Reshaping a minibinder for a bacterial histidine kinase

The target is a bacterial histidine kinase, possibly a single domain of it: MDPERKGGRYDRVAQQLRELFVSTRDPMARMATAAALLHAKMTGFFWTGWYLLNDGELTVGPYQGSLACLVLPAHQGVCWAGIDRGEAVIVPDVHVFPGHIACDSHSCSEIVVPLRDGSGAVVGVLDVDSERTAHFDEADREGLEAVAALIYS

The starting binder is: PNGLLSPEQNAERKKRAQKLLDAWVASGDPKGPIPETLAIILEQNPKDFPEAYKRYQEYLAANQ

Structure prediction before any mutation:
């Protein structure tokens, strides 16, 4: 997809979420709504969801798509890379990652962006998988970071 | 599907990673860029790729 058109879709998603989020500050409701809207509006989002950091474990939060792994082993895989580095991670081919848990066997590429709470602490990640290799780029990073920033706003 | 990779599946991924890491090491330039994916693989698996990890430490030293 044309990066400019992709950016426009992300802008519309973010604006709609801001309008919906007037009705509640509850982060669980916001995460569920954001995952659903992203999954419905963006092209190539095969799995869209959150993993949340609780007492050193990374467990699945709200999501859309095929059945997900409930717990991700510490410091392994793309989601934990996002947690440990505190920054977005774009992986063009998940099949080169030792120890990566394939929550869906159809996943080929992945992007992860950190979820930060009101204090700025990383408390989880927004995780999106595609069936195509190299699906995600900087427009996705920027768009997903903007959406993740709304959860605790 | 849920769960950890089988030992056989993980070995195949290590083999694919090793191929990419060998190509990066073969470049020979300690200041040469490392693809982000390979940097993460080395950070998570330093003992699985000792030659590439050593080169990665040289890369970090050369780019500070």
């Amino acid at each position: 997809m044309d990066p400019e058109r992709k950016g426009g879709r992300y802008d519309r998603v973010a604006q709609q979420l801001r309008e919906l989020f007037v009705s509640t500050r509850d982060p669980m409701a916001r995460m569920a709504t954001a995952a659903a809207l992203l999954h419905a509006k963006m092209t190539g989002f095969f799995w869209t969801g959150w993993y949340l950091l609780n007492d050193g474990e990374l467990t699945v939060g709200p999501y859309q798509g095929s059945l997900a792994c409930l717990v991700l082993p510490a410091h392994q895989g793309v989601c934990w890379a996002g947690i440990d580095r505190g920054e977005a991670v774009i992986v063009p081919d998940v099949h080169v990652f030792p120890g990566h848990i394939a929550c869906d066997s159809h996943s080929c590429s992945e992007i992860v962006v950190p979820l930060r709470d009101g204090s700025g602490a990383v408390v989880g990640v927004l995780d999106v998988d595609s069936e195509r290799t190299a699906h995600f780029d900087e427009a996705d990073r920027e768009g997903l970071e903007a959406v993740a920033a709304l959860i605790y706003s | 599907p849920n769960g950890l990779l089988s030992p056989e599946q993980n070995a195949e991924r290590k083999k694919r990673a090793q191929k990419l890491l060998d190509a990066w090491v073969a470049s020979g330039d300690p200041k040469g860029p490392i693809p982000e994916t390979l940097a993460i693989i080395l950070e998570q698996n330093p003992k699985d790729f000792p030659e590439a990890y050593k080169r990665y430490q040289e890369y970090l030293a050369a780019n500070q």

All structures and outcomes here are computed rather than measured, so each verdict on binding is a prediction drawn from a modelled interface.

Q: Round 1 changes glutamine 44 to histidine in the binder's second helix. What happens?

A: The change is predicted to impair binding. Gln44 rests against target Gln76 and hydrogen-bonds to the backbone of target Gly77. The variant cannot be placed reliably, but a rigid ring may be unable to reproduce that bond.

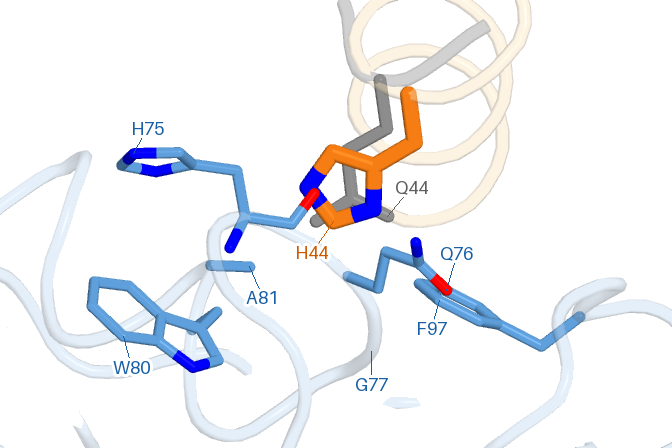
Glutamine 44 to histidine, with the old side chain in gray, the new one in orange, and target residues including Gln76 and Gly77 in blue. Throughout, dashed lines are the polar contacts of just the one model drawn; the text goes by what most predictions agree on, which may be fewer bonds.

Q: What about leucine 5 to proline, lysine 14 to glutamine and glutamine 44 to arginine together?

A: This ranks far worse than the start. The original residues meet target Gly99 and His100 (Leu5), Pro98 (Lys14), and Gln76 and Gly77 (Gln44). With several sites changed and no dependable model of the complex, the loss cannot be assigned to any one.

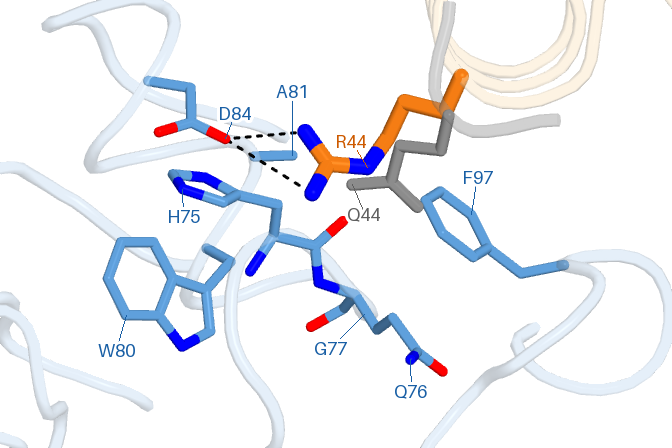
Glutamine 44 to arginine, near target Gln76, Gly77 and Asp84.

Q: How does glutamine 44 to asparagine fare?

A: It ranks worse than the start. Its position on the target is uncertain, but asparagine keeps the amide on a shorter side chain, which suggests that reaching target Gly77 takes length as well as suitable chemistry.

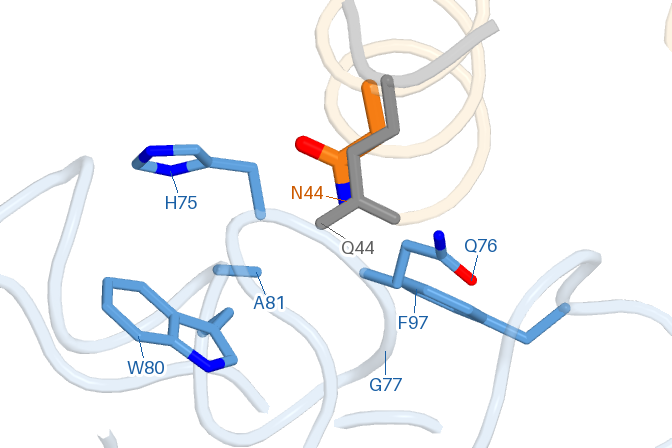
Glutamine 44 to asparagine, near target Gln76, Gly77 and Phe97.

Q: Round 4 pairs glutamate 36 to isoleucine, in the second helix, with asparagine 45 to arginine, in the following loop. What is the effect?

A: The pair is predicted to be tolerated, without a gain, and is not kept. Ile36 still touches target Arg85 but gives up both a salt bridge to it and a like-charge encounter with target Glu87, effects that may offset each other. Arg45 lies against target Pro98, which Asn45 only grazes.

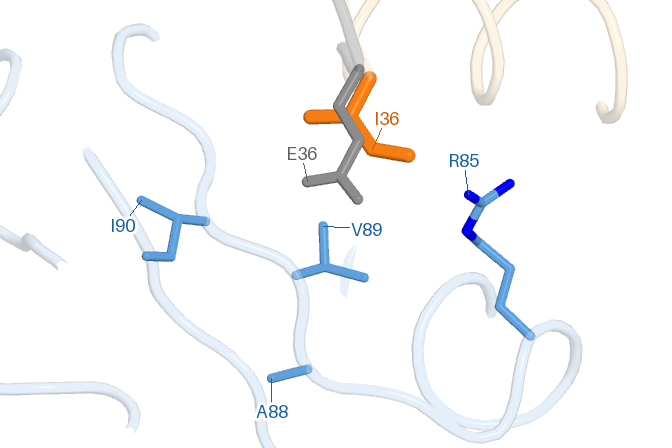
Glutamate 36 to isoleucine, beside target Arg85 and Val89.

Q: What does isoleucine 40 to valine do in the second helix?

A: The ranking stays about level, so the start remains the best design so far. The smaller hydrophobic side chain keeps target Ala81, Arg85 and Phe97 but loses Val89. Nearby, binder Glu36 trades its salt bridge for a hydrogen bond to the backbone of target Ile90.

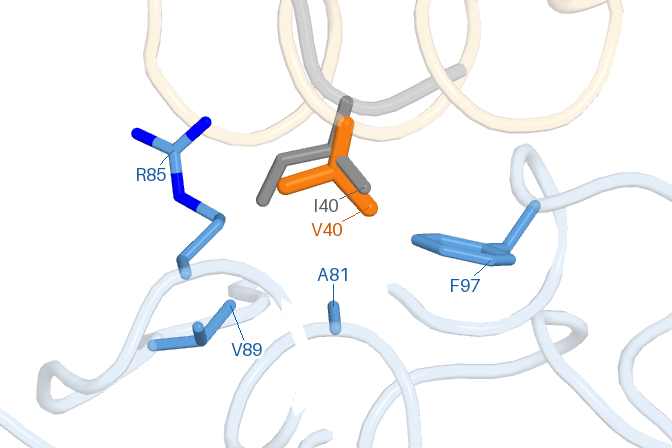
Isoleucine 40 to valine, among target Ala81, Arg85, Val89 and Phe97.

Q: And lysine 14 to tryptophan, in the first helix?

A: Predicted binding is about the same, and Lys14 stays. Both side chains lean on target Pro98, where an aromatic face can plausibly stand in for lysine's hydrocarbon stem. Binder Leu5 loses touch with target His100.

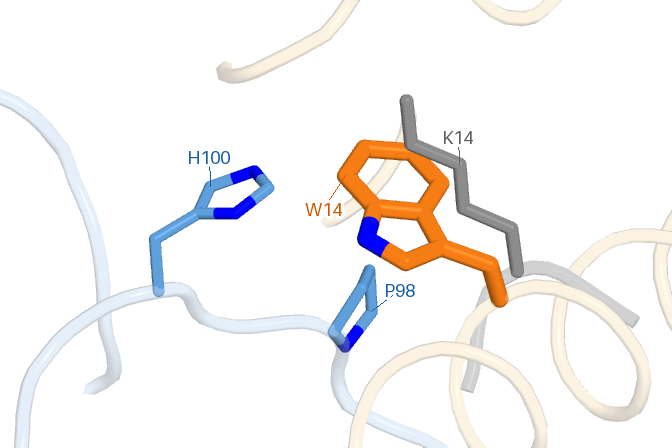
Lysine 14 to tryptophan, near target Pro98 and His100.

Q: Round 7 combines arginine 13 to histidine, in the first helix, with threonine 37 to leucine, in the second. How does it rank?

A: It ranks better and becomes the best design so far. His13 keeps arginine's hydrogen bond to the backbone of target Val94 and adds one to that of Phe97. Leu37 retains target Phe97 and also reaches Val91, a hydrophobic patch that should suit leucine. This round alone cannot separate their contributions.

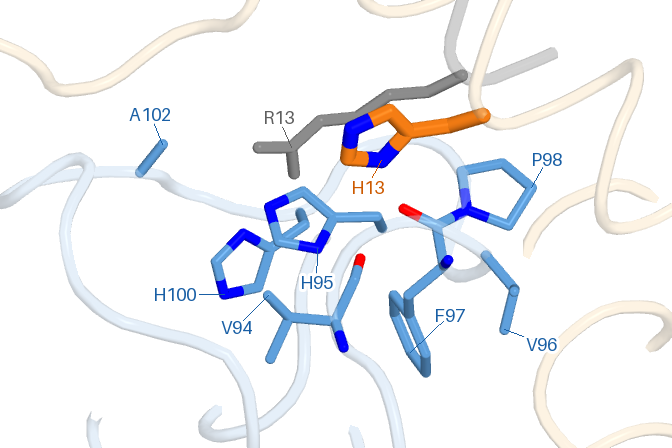
Arginine 13 to histidine, beside target Val94, His95 and Phe97.

Q: What follows from changing histidine 13 to arginine while Leu37 stays?

A: The reversal is predicted to impair binding, so His13 is kept. The bond to the backbone of target Phe97 disappears, as does a backbone hydrogen bond between binder Gly3 and target Ala102. Histidine thus matters in its own right, perhaps because its compact ring fits this stretch more closely.

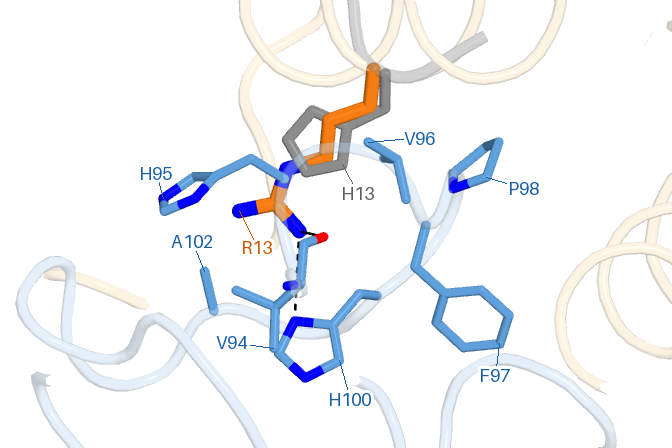
Histidine 13 to arginine, near target Val94, Phe97 and Ala102.

Q: How does the binder respond to asparagine 45 to tyrosine?

A: It ranks far worse than the best design so far. The new contacts alone do not explain this, since Tyr45 hydrogen-bonds to the target backbone at Gly77 and Pro98 and lies against Phe97. However, binder His13 and Gln44 lose their packing against target Phe97, and binder Glu36 its salt bridge, so the bulky ring may unsettle the wider interface.

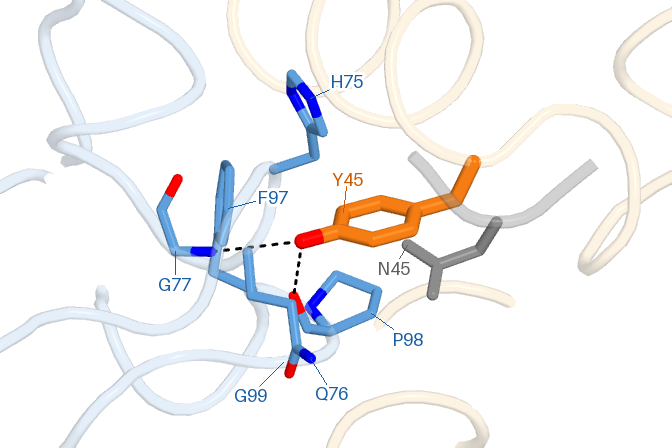
Asparagine 45 to tyrosine, among target Gly77, Phe97 and Pro98.

Q: Round 10 brings glycine 3 to leucine, in the opening loop, and isoleucine 40 to tyrosine. What is predicted?

A: The pair is predicted to be severely damaging, and no trustworthy bound arrangement emerges. A side chain at position 3 could disturb the backbone bond to target Ala102, while tyrosine could crowd target Arg85, Val89 and Phe97. Either or both may be responsible.

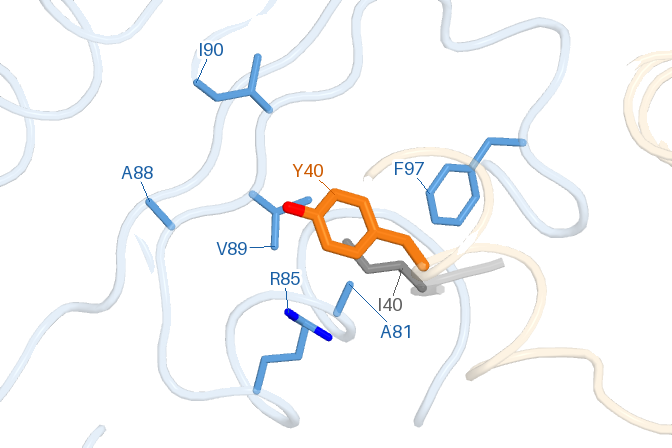
Isoleucine 40 to tyrosine, near target Arg85, Val89 and Phe97.

Q: What if asparagine 10 to isoleucine, in the first helix, accompanies glutamate 36 to isoleucine?

A: The design ranks far worse. Ile10 has no polar side chain to bond with the backbone of target Gly99, and Ile36 cannot form a salt bridge with target Arg85. Because Ile36 is tolerated in round 4, suspicion falls on Ile10, although the accompanying residues differ between the rounds.

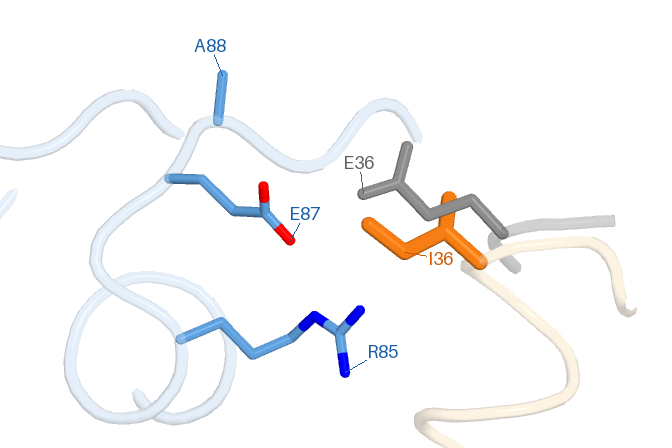
Glutamate 36 to isoleucine, beside target Arg85 and Glu87.

Q: What comes of lysine 14 to histidine?

A: This is predicted to impair binding. Lysine lies along target Pro98, whereas histidine only brushes it. Since tryptophan holds that contact and is tolerated, reach and nonpolar surface seem to matter more here than charge.

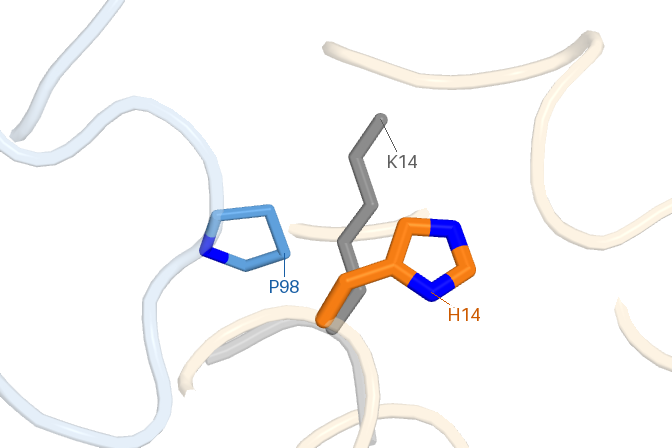
Lysine 14 to histidine, next to target Pro98.

Q: Round 13 alters binder loops with glycine 3 to alanine, lysine 31 to serine and phenylalanine 49 to tyrosine. How does it fare?

A: It ranks far worse. Ala3 loses the backbone bond to target Ala102, possibly because that bond needs a conformation easiest for glycine. The more polar Tyr49 keeps little of phenylalanine's contact with target Pro98. Position 31 has no lasting contact either way, making the other two likelier causes.

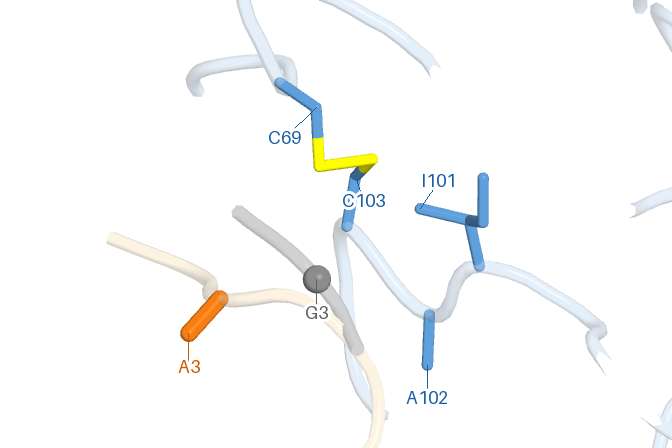
Glycine 3 to alanine, near target Ala102 and Cys103.

Q: What about asparagine 10 to glutamine on its own?

A: The change is predicted to be damaging. Gln10 still carries an amide, yet it loses the bond to the backbone of target Gly99 and merely skims target Pro98. Together with Ile10, this suggests that the site needs a polar group at asparagine's length.

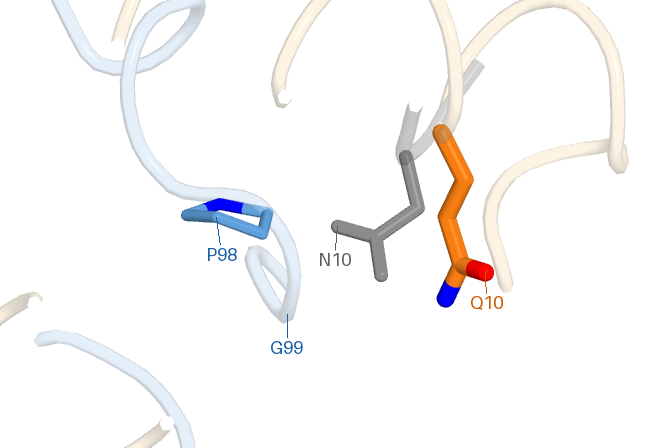
Asparagine 10 to glutamine, beside target Pro98 and Gly99.

Q: In the first helix, what do arginine 16 to valine and alanine 17 to methionine do?

A: Together they are predicted to impair binding greatly, and the binder's placement becomes uncertain. Valine may be too short to cover target His95 and Val96 as Arg16 does, and methionine may not fit where the small Ala17 meets target Pro98.

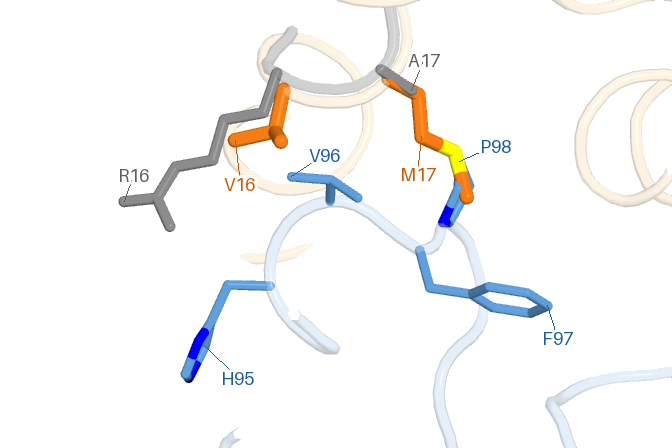
Arginine 16 to valine and alanine 17 to methionine, overlaid on the earlier design's pose near target His95, Val96 and Pro98.

Q: Round 16 combines glycine 3 to alanine, lysine 14 to aspartate and alanine 61 to lysine. Where does it rank?

A: It ranks far worse, with no reliable complex to inspect. Ala3 may again cost the bond to target Ala102, and a short, charged aspartate seems a poor partner for target Pro98. Ala61, in the binder's third helix, has no regular contact to lose.

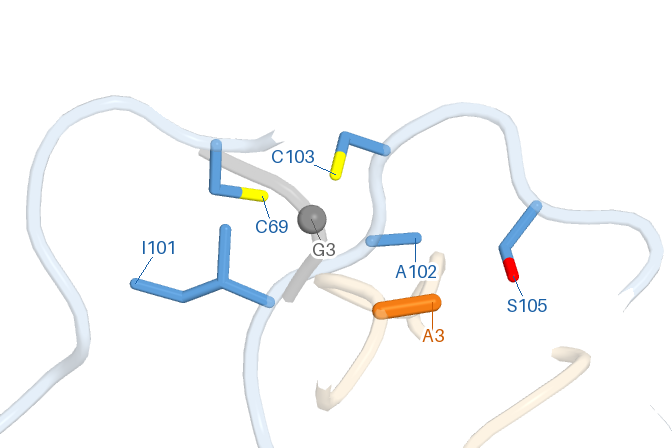
Glycine 3 to alanine, near target Ile101, Ala102 and Cys103.

Q: With His13 and Leu37 in the binder, what does isoleucine 40 to valine do?

A: It is predicted to improve binding and joins the best design so far. Both side chains touch target Arg85, Val89 and Phe97, so the contacts do not explain the gain. The same change is neutral in round 5, where valine loses Val89, which suggests that its value depends on the surrounding residues.

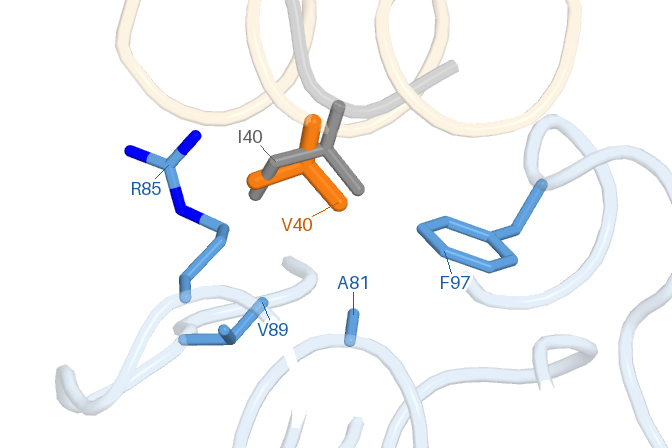
Isoleucine 40 to valine, among target Arg85, Val89 and Phe97.

Q: Round 18 introduces asparagine 2 to glutamine, glutamate 43 to aspartate and asparagine 45 to histidine. What is the result?

A: The set is predicted to be advantageous, and all three are carried forward. In the opening loop, where Asn2 makes only glancing contact, the longer Gln2 meets target Cys69 and hydrogen-bonds to the backbone of target Leu70. Asp43, in the second helix, preserves the salt bridge with target Arg85. His45 settles against target Pro98 and bonds to its backbone, perhaps fitting where tyrosine is too large. Binder Leu4 loses contact with target Pro73. No single change can take the credit.

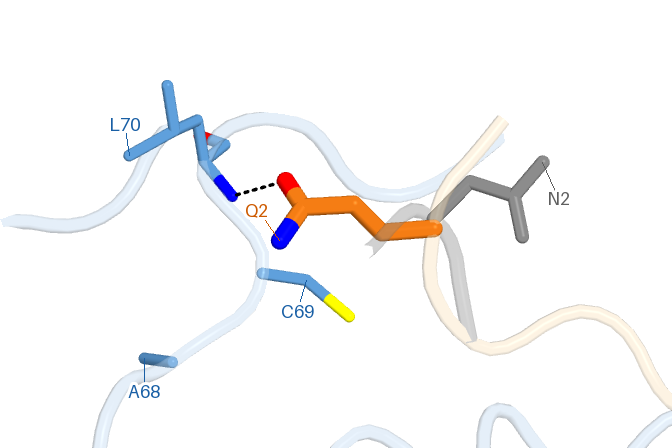
Asparagine 2 to glutamine, beside target Ala68, Cys69 and Leu70.

Q: How does glutamine 44 to serine compare with the best design so far?

A: It ranks worse, so Gln44 stays. Serine loses target Gln76 and the bond to Gly77, and only just reaches target Ala81 and Phe97. As with asparagine, the side chain is probably too short.

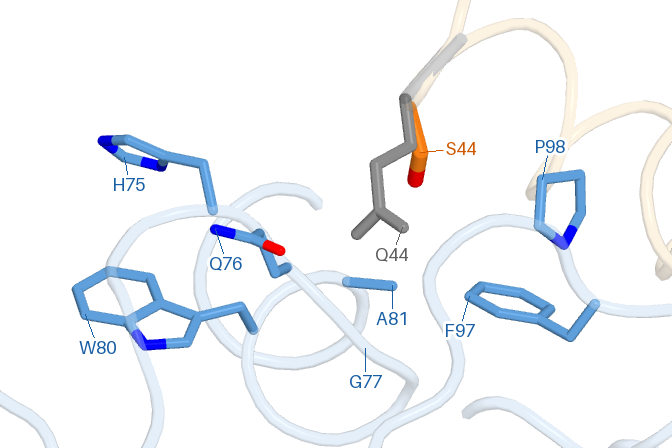
Glutamine 44 to serine, near target Gln76, Gly77, Ala81 and Phe97.

The best design overall comes from round 18. It carries Gln2, His13, Leu37, Val40, Asp43 and His45, ranks far better than the start, and has a confidently predicted interface.

Its sequence is: PQGLLSPEQNAEHKKRAQKLLDAWVASGDPKGPIPELLAVILDQHPKDFPEAYKRYQEYLAANQ

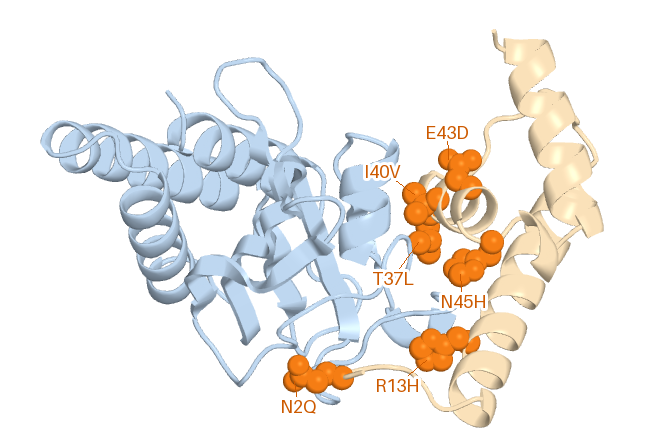
The whole final complex, with the target in pale blue, the binder in pale orange and the side chains that differ from the start as orange spheres.

The predictions favor a binder that covers target Val96, Phe97 and Pro98 with nonpolar surface while hydrogen-bonding to the exposed backbone around them. On the binder, Leu20, Leu37, Val40, Ile41 and Phe49 supply that surface, along with a small Ala17 and long side chains at 14 and 16. The best-supported backbone bonds come from glycine at 3, asparagine at 10, histidine at 13 and glutamine at 44. Binder Gln2 and His45 add further bonds and Asp43 pairs with target Arg85, although these three are favored only as a set.

The predictions disfavor altering amide length at binder positions 10 and 44, histidine at 14 or 44, and tyrosine at 45. Combined changes also warn, less directly, against a side chain at 3 and added bulk at 17 or 40. Above all, they favor polar groups that reach the target backbone without disturbing the packing around its Phe97 and Pro98.